Editing a minibinder against V-type ATP synthase subunit F

The target was V-type ATP synthase subunit F from a Thermoplasmata archaeon.

Target sequence: MKIGCIGSEDMVTIMRLAGAAYCEVAGEGKNLEKQFDEMVEKVDLVVIEERYAEKIKDKILYFRLIHDKPVIVEVPGREEIEKEDTIRKIIIRAIGVDMGD

Starting binder sequence: SIRKKKKKKVKKKIEEFEKYFKENPDKPPSEEVKIKYKIYLWKDSIFNLVDLLEKLEKILKKDPNGEKFLKGVQEEIEFLMEKIKKLEEKLQ

This is the structural model for those sequences.
């Protein structure tokens, strides 16, 4: 599984530690669009900060309508995350989805 | 583990669909086949997001700036689960 990321230098640092194969510090304008276009051809999952995703939101929207892969994850830039652990409940539900038949 | 076995099963199903499409390029898949394929693709994505989530949790113990990435990944997992539920309803 290949992970790509587009965001700030801080995000890039964190995502490299998490095992992202391709990380780009977000550019501006055409450079940002090019980064996204090239990234989606290389990876199974793209993580992009919301502030940069907003700048290319029409491109992302169109991409999601047409393509099922890669999955595009938009990460909020400034919100604090409640540490309430619902993660295990989500994992249990995902694993429990009937894959038999 | 159970998760690892289910992940492999999902990947095998995806490979079976893709082999069939490659071997039958002149036969467009039915709507039902498209829906089932899409469900498996999203299940695979959920397993990948769960793996990422666990790695980010380990990083957060050392760097609280990672907390926002946890929320984004959790929201995408929930979003995909809801999309799968809607597609499964169409198959009934």
């Amino acid at each position: 599984m290949k992970i790509g990321c587009i965001g700030s230098e801080d995000m890039v640092t964190i995502m490299r530690l998490a095992g992202a194969a391709y990380c780009e510090v977000a550019g501006e304008g055409k450079n940002l669009e090019k980064q996204f276009d090239e990234m989606v051809e290389k990876v199974d999952l793209v993580v992009i900060e919301e502030r940069y995703a907003e700048k290319i939101k029409d491109k992302i929207l169109y991409f999601r309508l047409i393509h099922d892969k890669p999955v595009i994850v938009e990460v909020p830039g400034r919100e604090e995350i409640e540490k309430e652990d619902t993660i295990r409940k989500i994992i249990i539900r995902a694993i429990g989805v009937d894959m038999g038949d | 583990s159970i998760r690892k076995k289910k992940k492999k099963k999902v990947k095998k199903k995806i490979e079976e669909f893709e082999k069939y499409f490659k071997e039958n390029p002149d036969k467009p898949p039915s709507e039902e086949v498209k829906i089932k394929y899409k469900i498996y693709l999203w299940k695979d994505s959920i397993f990948n997001l769960v793996d990422l989530l666990e790695k980010l949790e380990k990083i957060l113990k050392k760097d609280p700036n990672g907390e926002k990435f946890l929320k984004g990944v959790q929201e995408e997992i929930e979003f995909l689960m809801e999309k799968i539920k809607k597609l499964e309803e169409k198959l009934q």

All structures and binding outcomes here were computed, and none was measured.

The first step, I46S+L70Q, turned out to lower predicted affinity. It replaced hydrophobic side chains on the binder's second and third helices with polar ones. Neither the start nor the variant could be placed reliably on the target, so contacts offered no explanation, and neither edit could be singled out. The starting design remained the template, the best design so far and the basis for the next step.

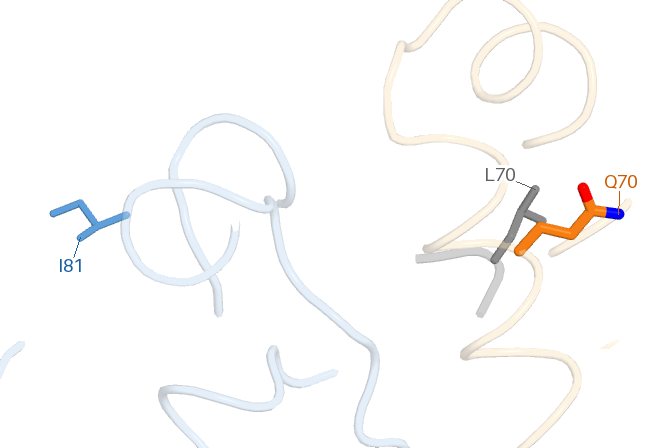
L70Q near target I81, with the old side chain in gray, the new one in orange and the target residue in blue. Each close-up shows one of several predicted models, with close polar atoms joined by dashes; the text follows the consensus of the predictions, so the two can differ.

K38A, on the second helix, amounted to a downgrade in predicted binding. It traded a long, positively charged side chain for a methyl group, but with the binding mode still unresolved, the cost could not be traced to any contact. The template kept its lysine.

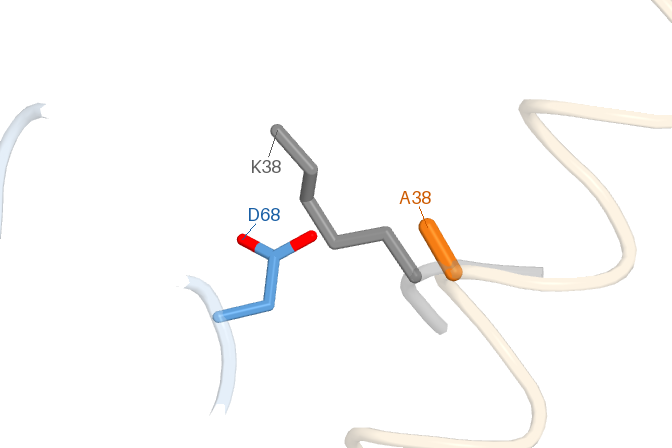
K38A, shown with target D68.

With I59W built into the second helix, the binder was predicted to be a looser partner. Tryptophan is much bulkier than isoleucine and may have been hard to accommodate, though neither version gave a complex dependable enough to show this. The edit was dropped.

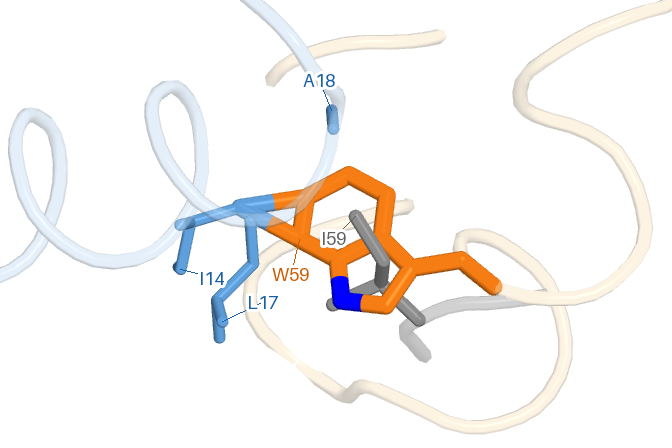
I59W beside target I14, L17 and A18.

Computed affinity after I2F+L52D came out lower. The pair put an aromatic ring near the start of the first helix and a negative charge in place of a second-helix leucine. Again the docking was uncertain before and after, and the effects of the two edits could not be separated. The start stayed on as the template.

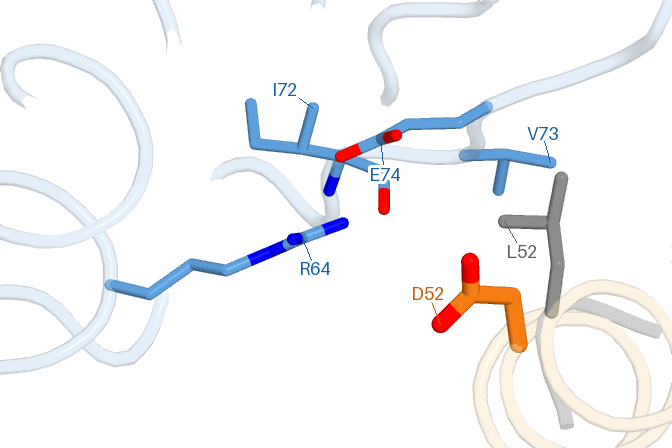
L52D with target R64, I72, V73 and E74, the old binder superimposed on the new pose.

L41V+K55R, both on the second helix, counted as an upgrade to predicted binding, and the binder now took up a well-defined position on the target. Binder V41 rested against target D68 and K69, while binder R55 lay against target A18 and hydrogen-bonded to its backbone. Arginine's guanidinium group is well suited to reaching a backbone carbonyl, and a compact valine may have fitted more easily beside the target loop. This step alone could not divide the credit, and both edits entered the template.

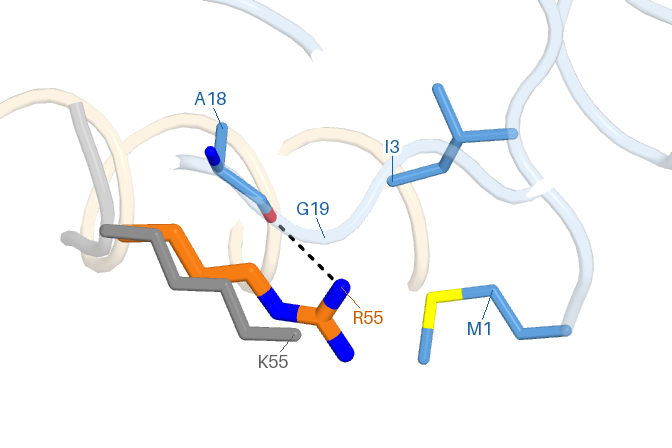
K55R among target M1, I3, A18 and G19.

Given I59V, the binder became a tighter partner in the prediction. Valine touched the same helical target residues as isoleucine, L17 and A18, so the contacts did not account for the gain. Since tryptophan had fared worse here, one reasonable inference was that this spot preferred a small hydrophobic side chain. V59 was carried forward.

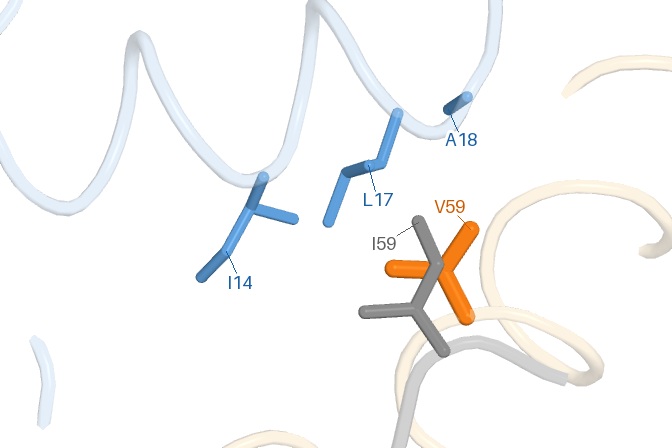
I59V next to target I14, L17 and A18.

Predicted affinity following E76L, on the third helix, was far lower. The binder's glutamate had lain against V71 and V73 on a target strand, and with leucine the complex lost its defined arrangement. Leucine might look like the natural match for two valines, but glutamate can pack through its methylene groups while leaving its charge in water, which may have suited this site better. The template kept E76.

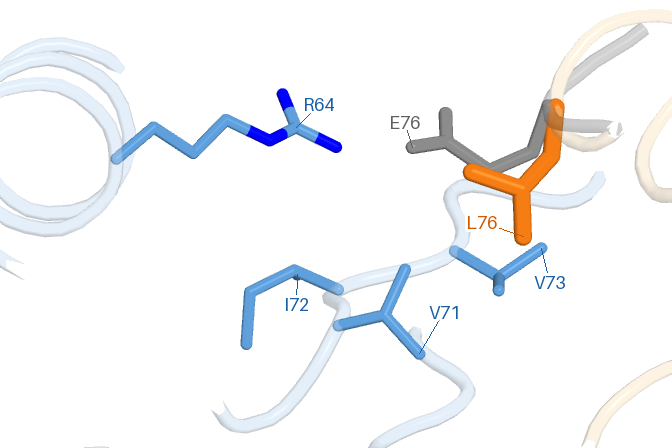
E76L with target R64, V71, I72 and V73, the variant superimposed on the earlier design's pose.

E18K, on the first helix, was a severe downgrade to modelled binding. Binder E18 had formed a salt bridge with target K69, and after the charge reversal no reliable binding mode remained. The likeliest reading was that an attraction had been replaced by repulsion between two lysines. The edit was discarded.

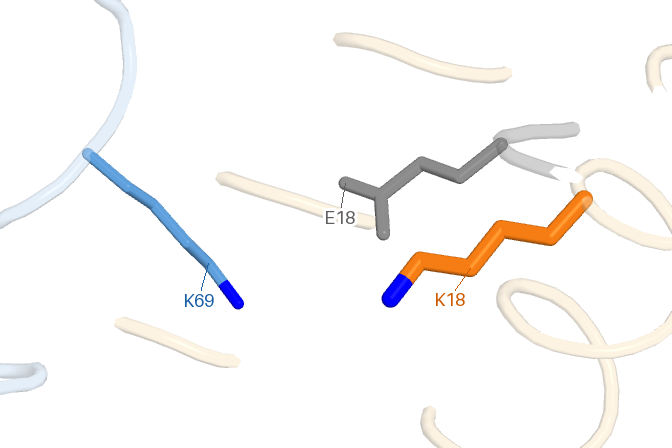
E18K, shown with target K69.

With G72A in the third helix, the target was predicted to gain a tighter partner. Glycine had only grazed the target stretch from V73 to P76, whereas alanine settled against target V75. The binder also shifted, and its F69 exchanged a contact with target I14 for one with target M15. The added methyl group may have filled a small gap, and alanine's greater helix propensity could have helped too. A72 joined the template.

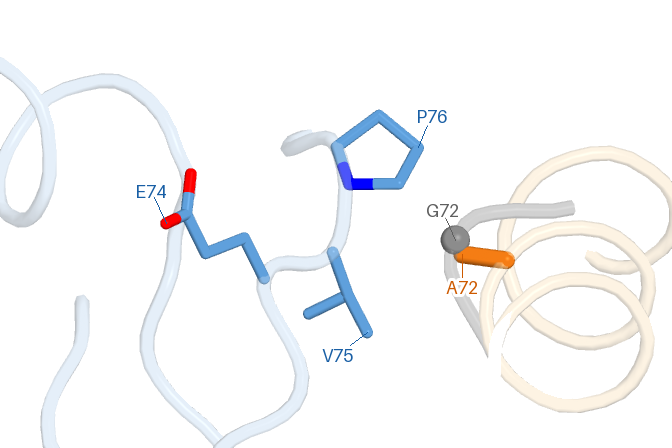
G72A alongside target E74, V75 and P76.

Modelled affinity after F69I+Q74R, both on the third helix, turned out higher. Binder F69 had touched target M11, M15 and V75, and isoleucine kept M11 and V75 while giving up M15. Binder position 74 made no persistent contact as either glutamine or arginine. The smaller, branched side chain may have fitted the hydrophobic patch more neatly, but an indirect contribution from the arginine could not be excluded. Both edits were kept.

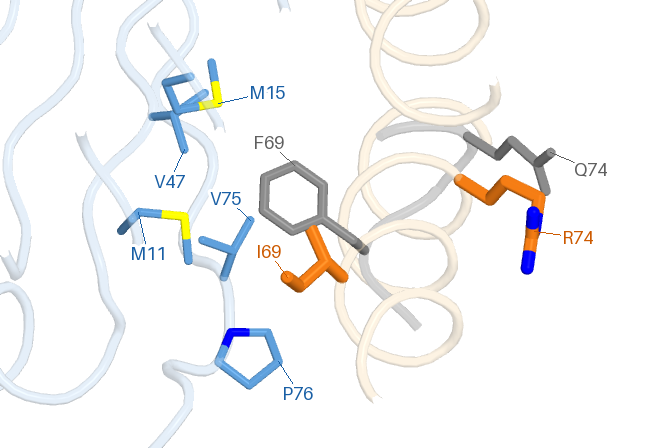
F69I+Q74R with target M11, M15, V47, V75 and P76.

V41L, which restored the starting residue, registered as a downgrade to predicted binding. Valine had sat against target D68 and K69, but leucine only brushed them, and binder R55 lost a contact with target I3. The longer side chain thus made poorer contact, suggesting that valine's shape mattered more than reach. This reversal also isolated one half of L41V+K55R and supported a contribution from the valine itself, which stayed in the template.

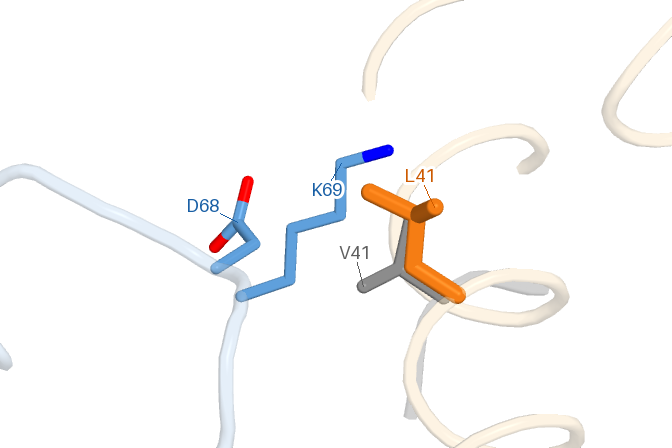
V41L beside target D68 and K69.

Carrying K86I, near the end of the third helix, the binder was predicted to be much the same partner. Neither lysine nor isoleucine engaged the target consistently, so the added hydrophobic surface presumably had nothing to bind. The template was left as it was.

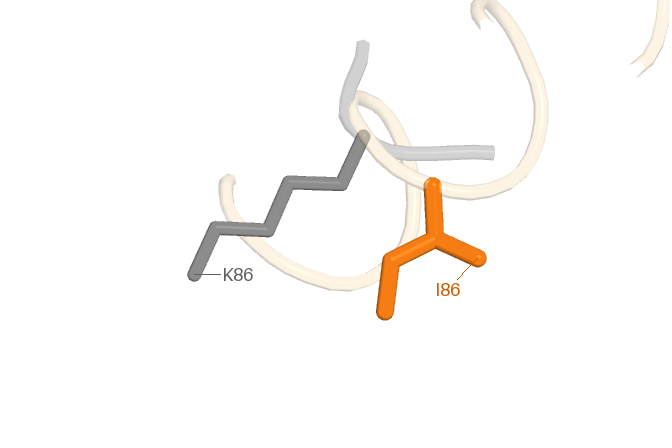
K86I, with no target residue near enough to be drawn.

Predicted affinity following K7F, on the first helix, came out lower. The lysine had made glancing contact with target M1, whereas phenylalanine found no lasting partner, and binder R55 again lost target I3. That loss had also accompanied V41L, hinting that edits elsewhere could disturb how the arginine sat, though not establishing a cause. K7 was retained.

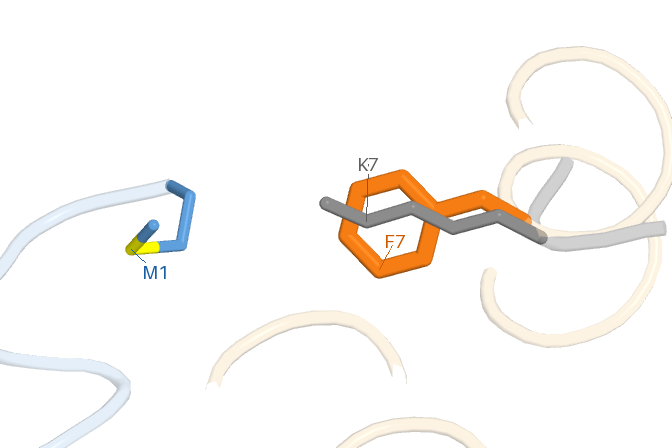
K7F, shown with target M1.

L60H, on the second helix, was roughly neutral for computed binding. Leucine had leaned on target I14, a contact histidine did not maintain, and the salt bridge from binder D63 to target R78 also disappeared. Meanwhile binder L52 picked up target M15, and binder I69 reached target I14 and M15. The new hydrophobic contacts may have offset the losses. With no net gain, the template kept L60.

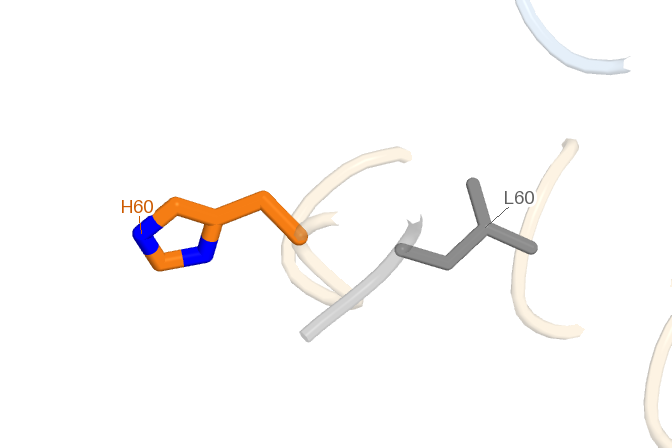
L60H with the old binder superimposed on the new pose and no target residue close enough to show.

With W42H+E75N introduced on the second and third helices, the binder was expected to hold the target about as well as before. Binder position 42 only skimmed target D68 with either ring, and binder position 75 had no regular contact in either form. Nearby, binder K38 went from packing against target D68 to forming a salt bridge with it. Both edited positions appeared peripheral, and neither edit was adopted.

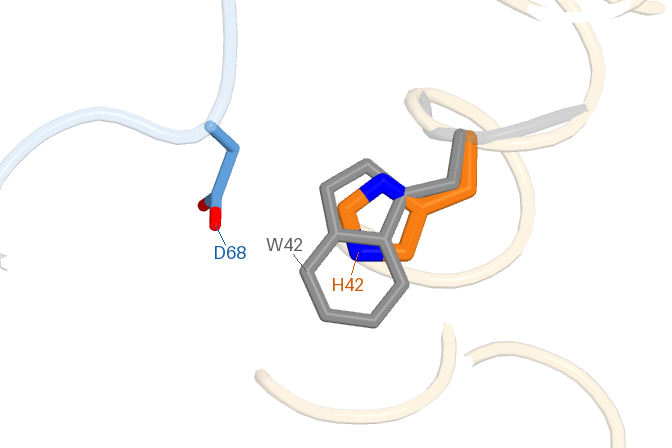
W42H near target D68.

Computed affinity after R55Y turned out far lower. The binder's arginine had contacted target I3 and A18 and hydrogen-bonded to the A18 backbone, and the tyrosine variant could not be docked with any certainty. A rigid aromatic ring probably could not reproduce the combination of a flexible stem for packing and a hydrogen-bond donor at the required distance. R55 remained in the template.

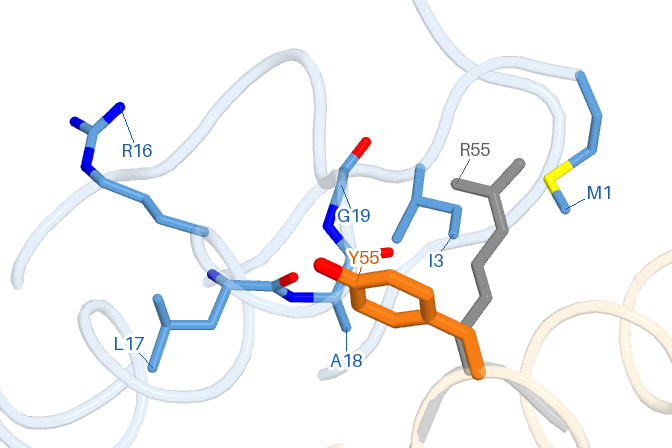
R55Y with target M1, I3, R16, L17, A18 and G19, the variant superimposed on the earlier design's pose.

L60E proved an essentially neutral edit for predicted binding. As with histidine, binder position 60 let go of target I14, and binder D63 lost its salt bridge to target R78. The binder shifted, bringing its L52 onto target M15 and its D63 onto target I14, while the hydrogen bond from binder R55 moved from the backbone of target A18 to that of G19. The interface seemed able to rearrange around a polar residue here. The template again kept leucine.

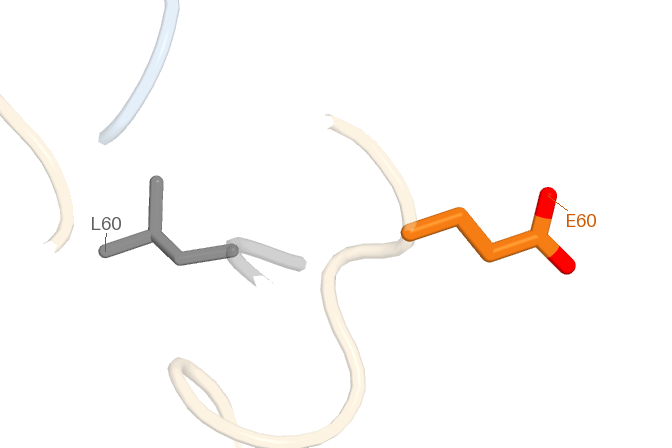
L60E with the old binder overlaid on the new pose and no target residue within drawing distance.

With L56H+K68I in place, the binder was predicted to be a far looser partner. Binder L56, on the second helix, had lightly touched target I14, M15 and A18, and binder K68, on the third, had just reached target P76. The variant had no settled binding mode, a larger effect than such marginal contacts would suggest. A polar histidine facing that hydrophobic surface was a plausible cause, but neither edit was tested alone. Both were dropped.

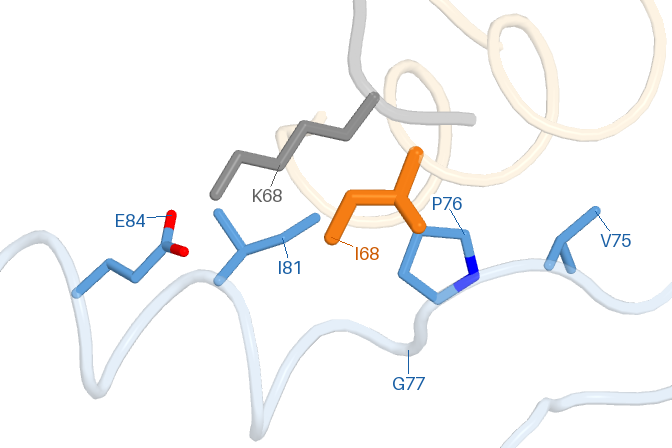
K68I with target V75, P76, G77, I81 and E84, the variant superimposed on the earlier design's pose.

The best design overall was the template carrying L41V+K55R+I59V+F69I+G72A+Q74R. It had a confidently modelled interface and was predicted to bind far better than the start.

Its sequence: SIRKKKKKKVKKKIEEFEKYFKENPDKPPSEEVKIKYKIYVWKDSIFNLVDLLERLEKVLKKDPNGEKILKAVREEIEFLMEKIKKLEEKLQ

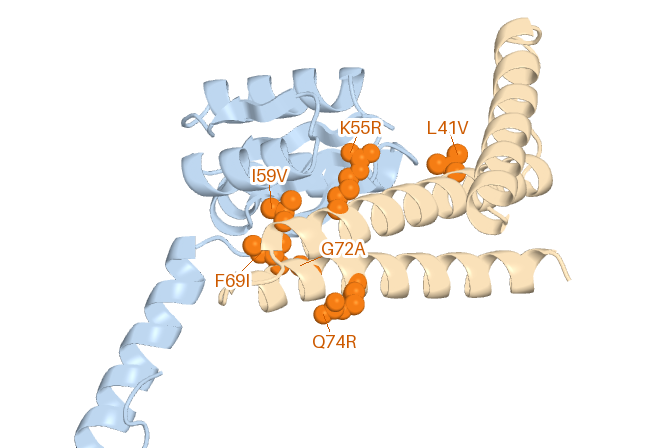
The whole final complex, with the target in pale blue, the binder in pale orange and the side chains that differ from the start as orange spheres.

Taken together, the predictions favored a binder whose second and third helices covered the target's hydrophobic surface with modestly sized side chains. That meant valine at binder position 59 against target L17 and A18, alanine at 72 against target V75, and isoleucine at 69 against target M11 and V75, although the isoleucine was only tested together with Q74R. Beside the target's D68 and K69 loop, valine at binder position 41 was preferred to leucine. Binder L49 and L52 added packing on target L45, but neither was probed alone.

The predictions also favored keeping three charged binder residues: E18 for its salt bridge to target K69, R55 for packing and backbone hydrogen bonding around target A18, and E76 against target V71 and V73. Binder position 86 tolerated isoleucine, 42 and 75 tolerated their joint change, and 60 accepted polar residues even without the salt bridge from binder D63 to target R78. What the predictions most disfavored in the binder was a charge reversal at 18, tyrosine at 55, leucine at 76 and the L56H+K68I pair, followed by edits such as the bulky aromatics at 7 and 59.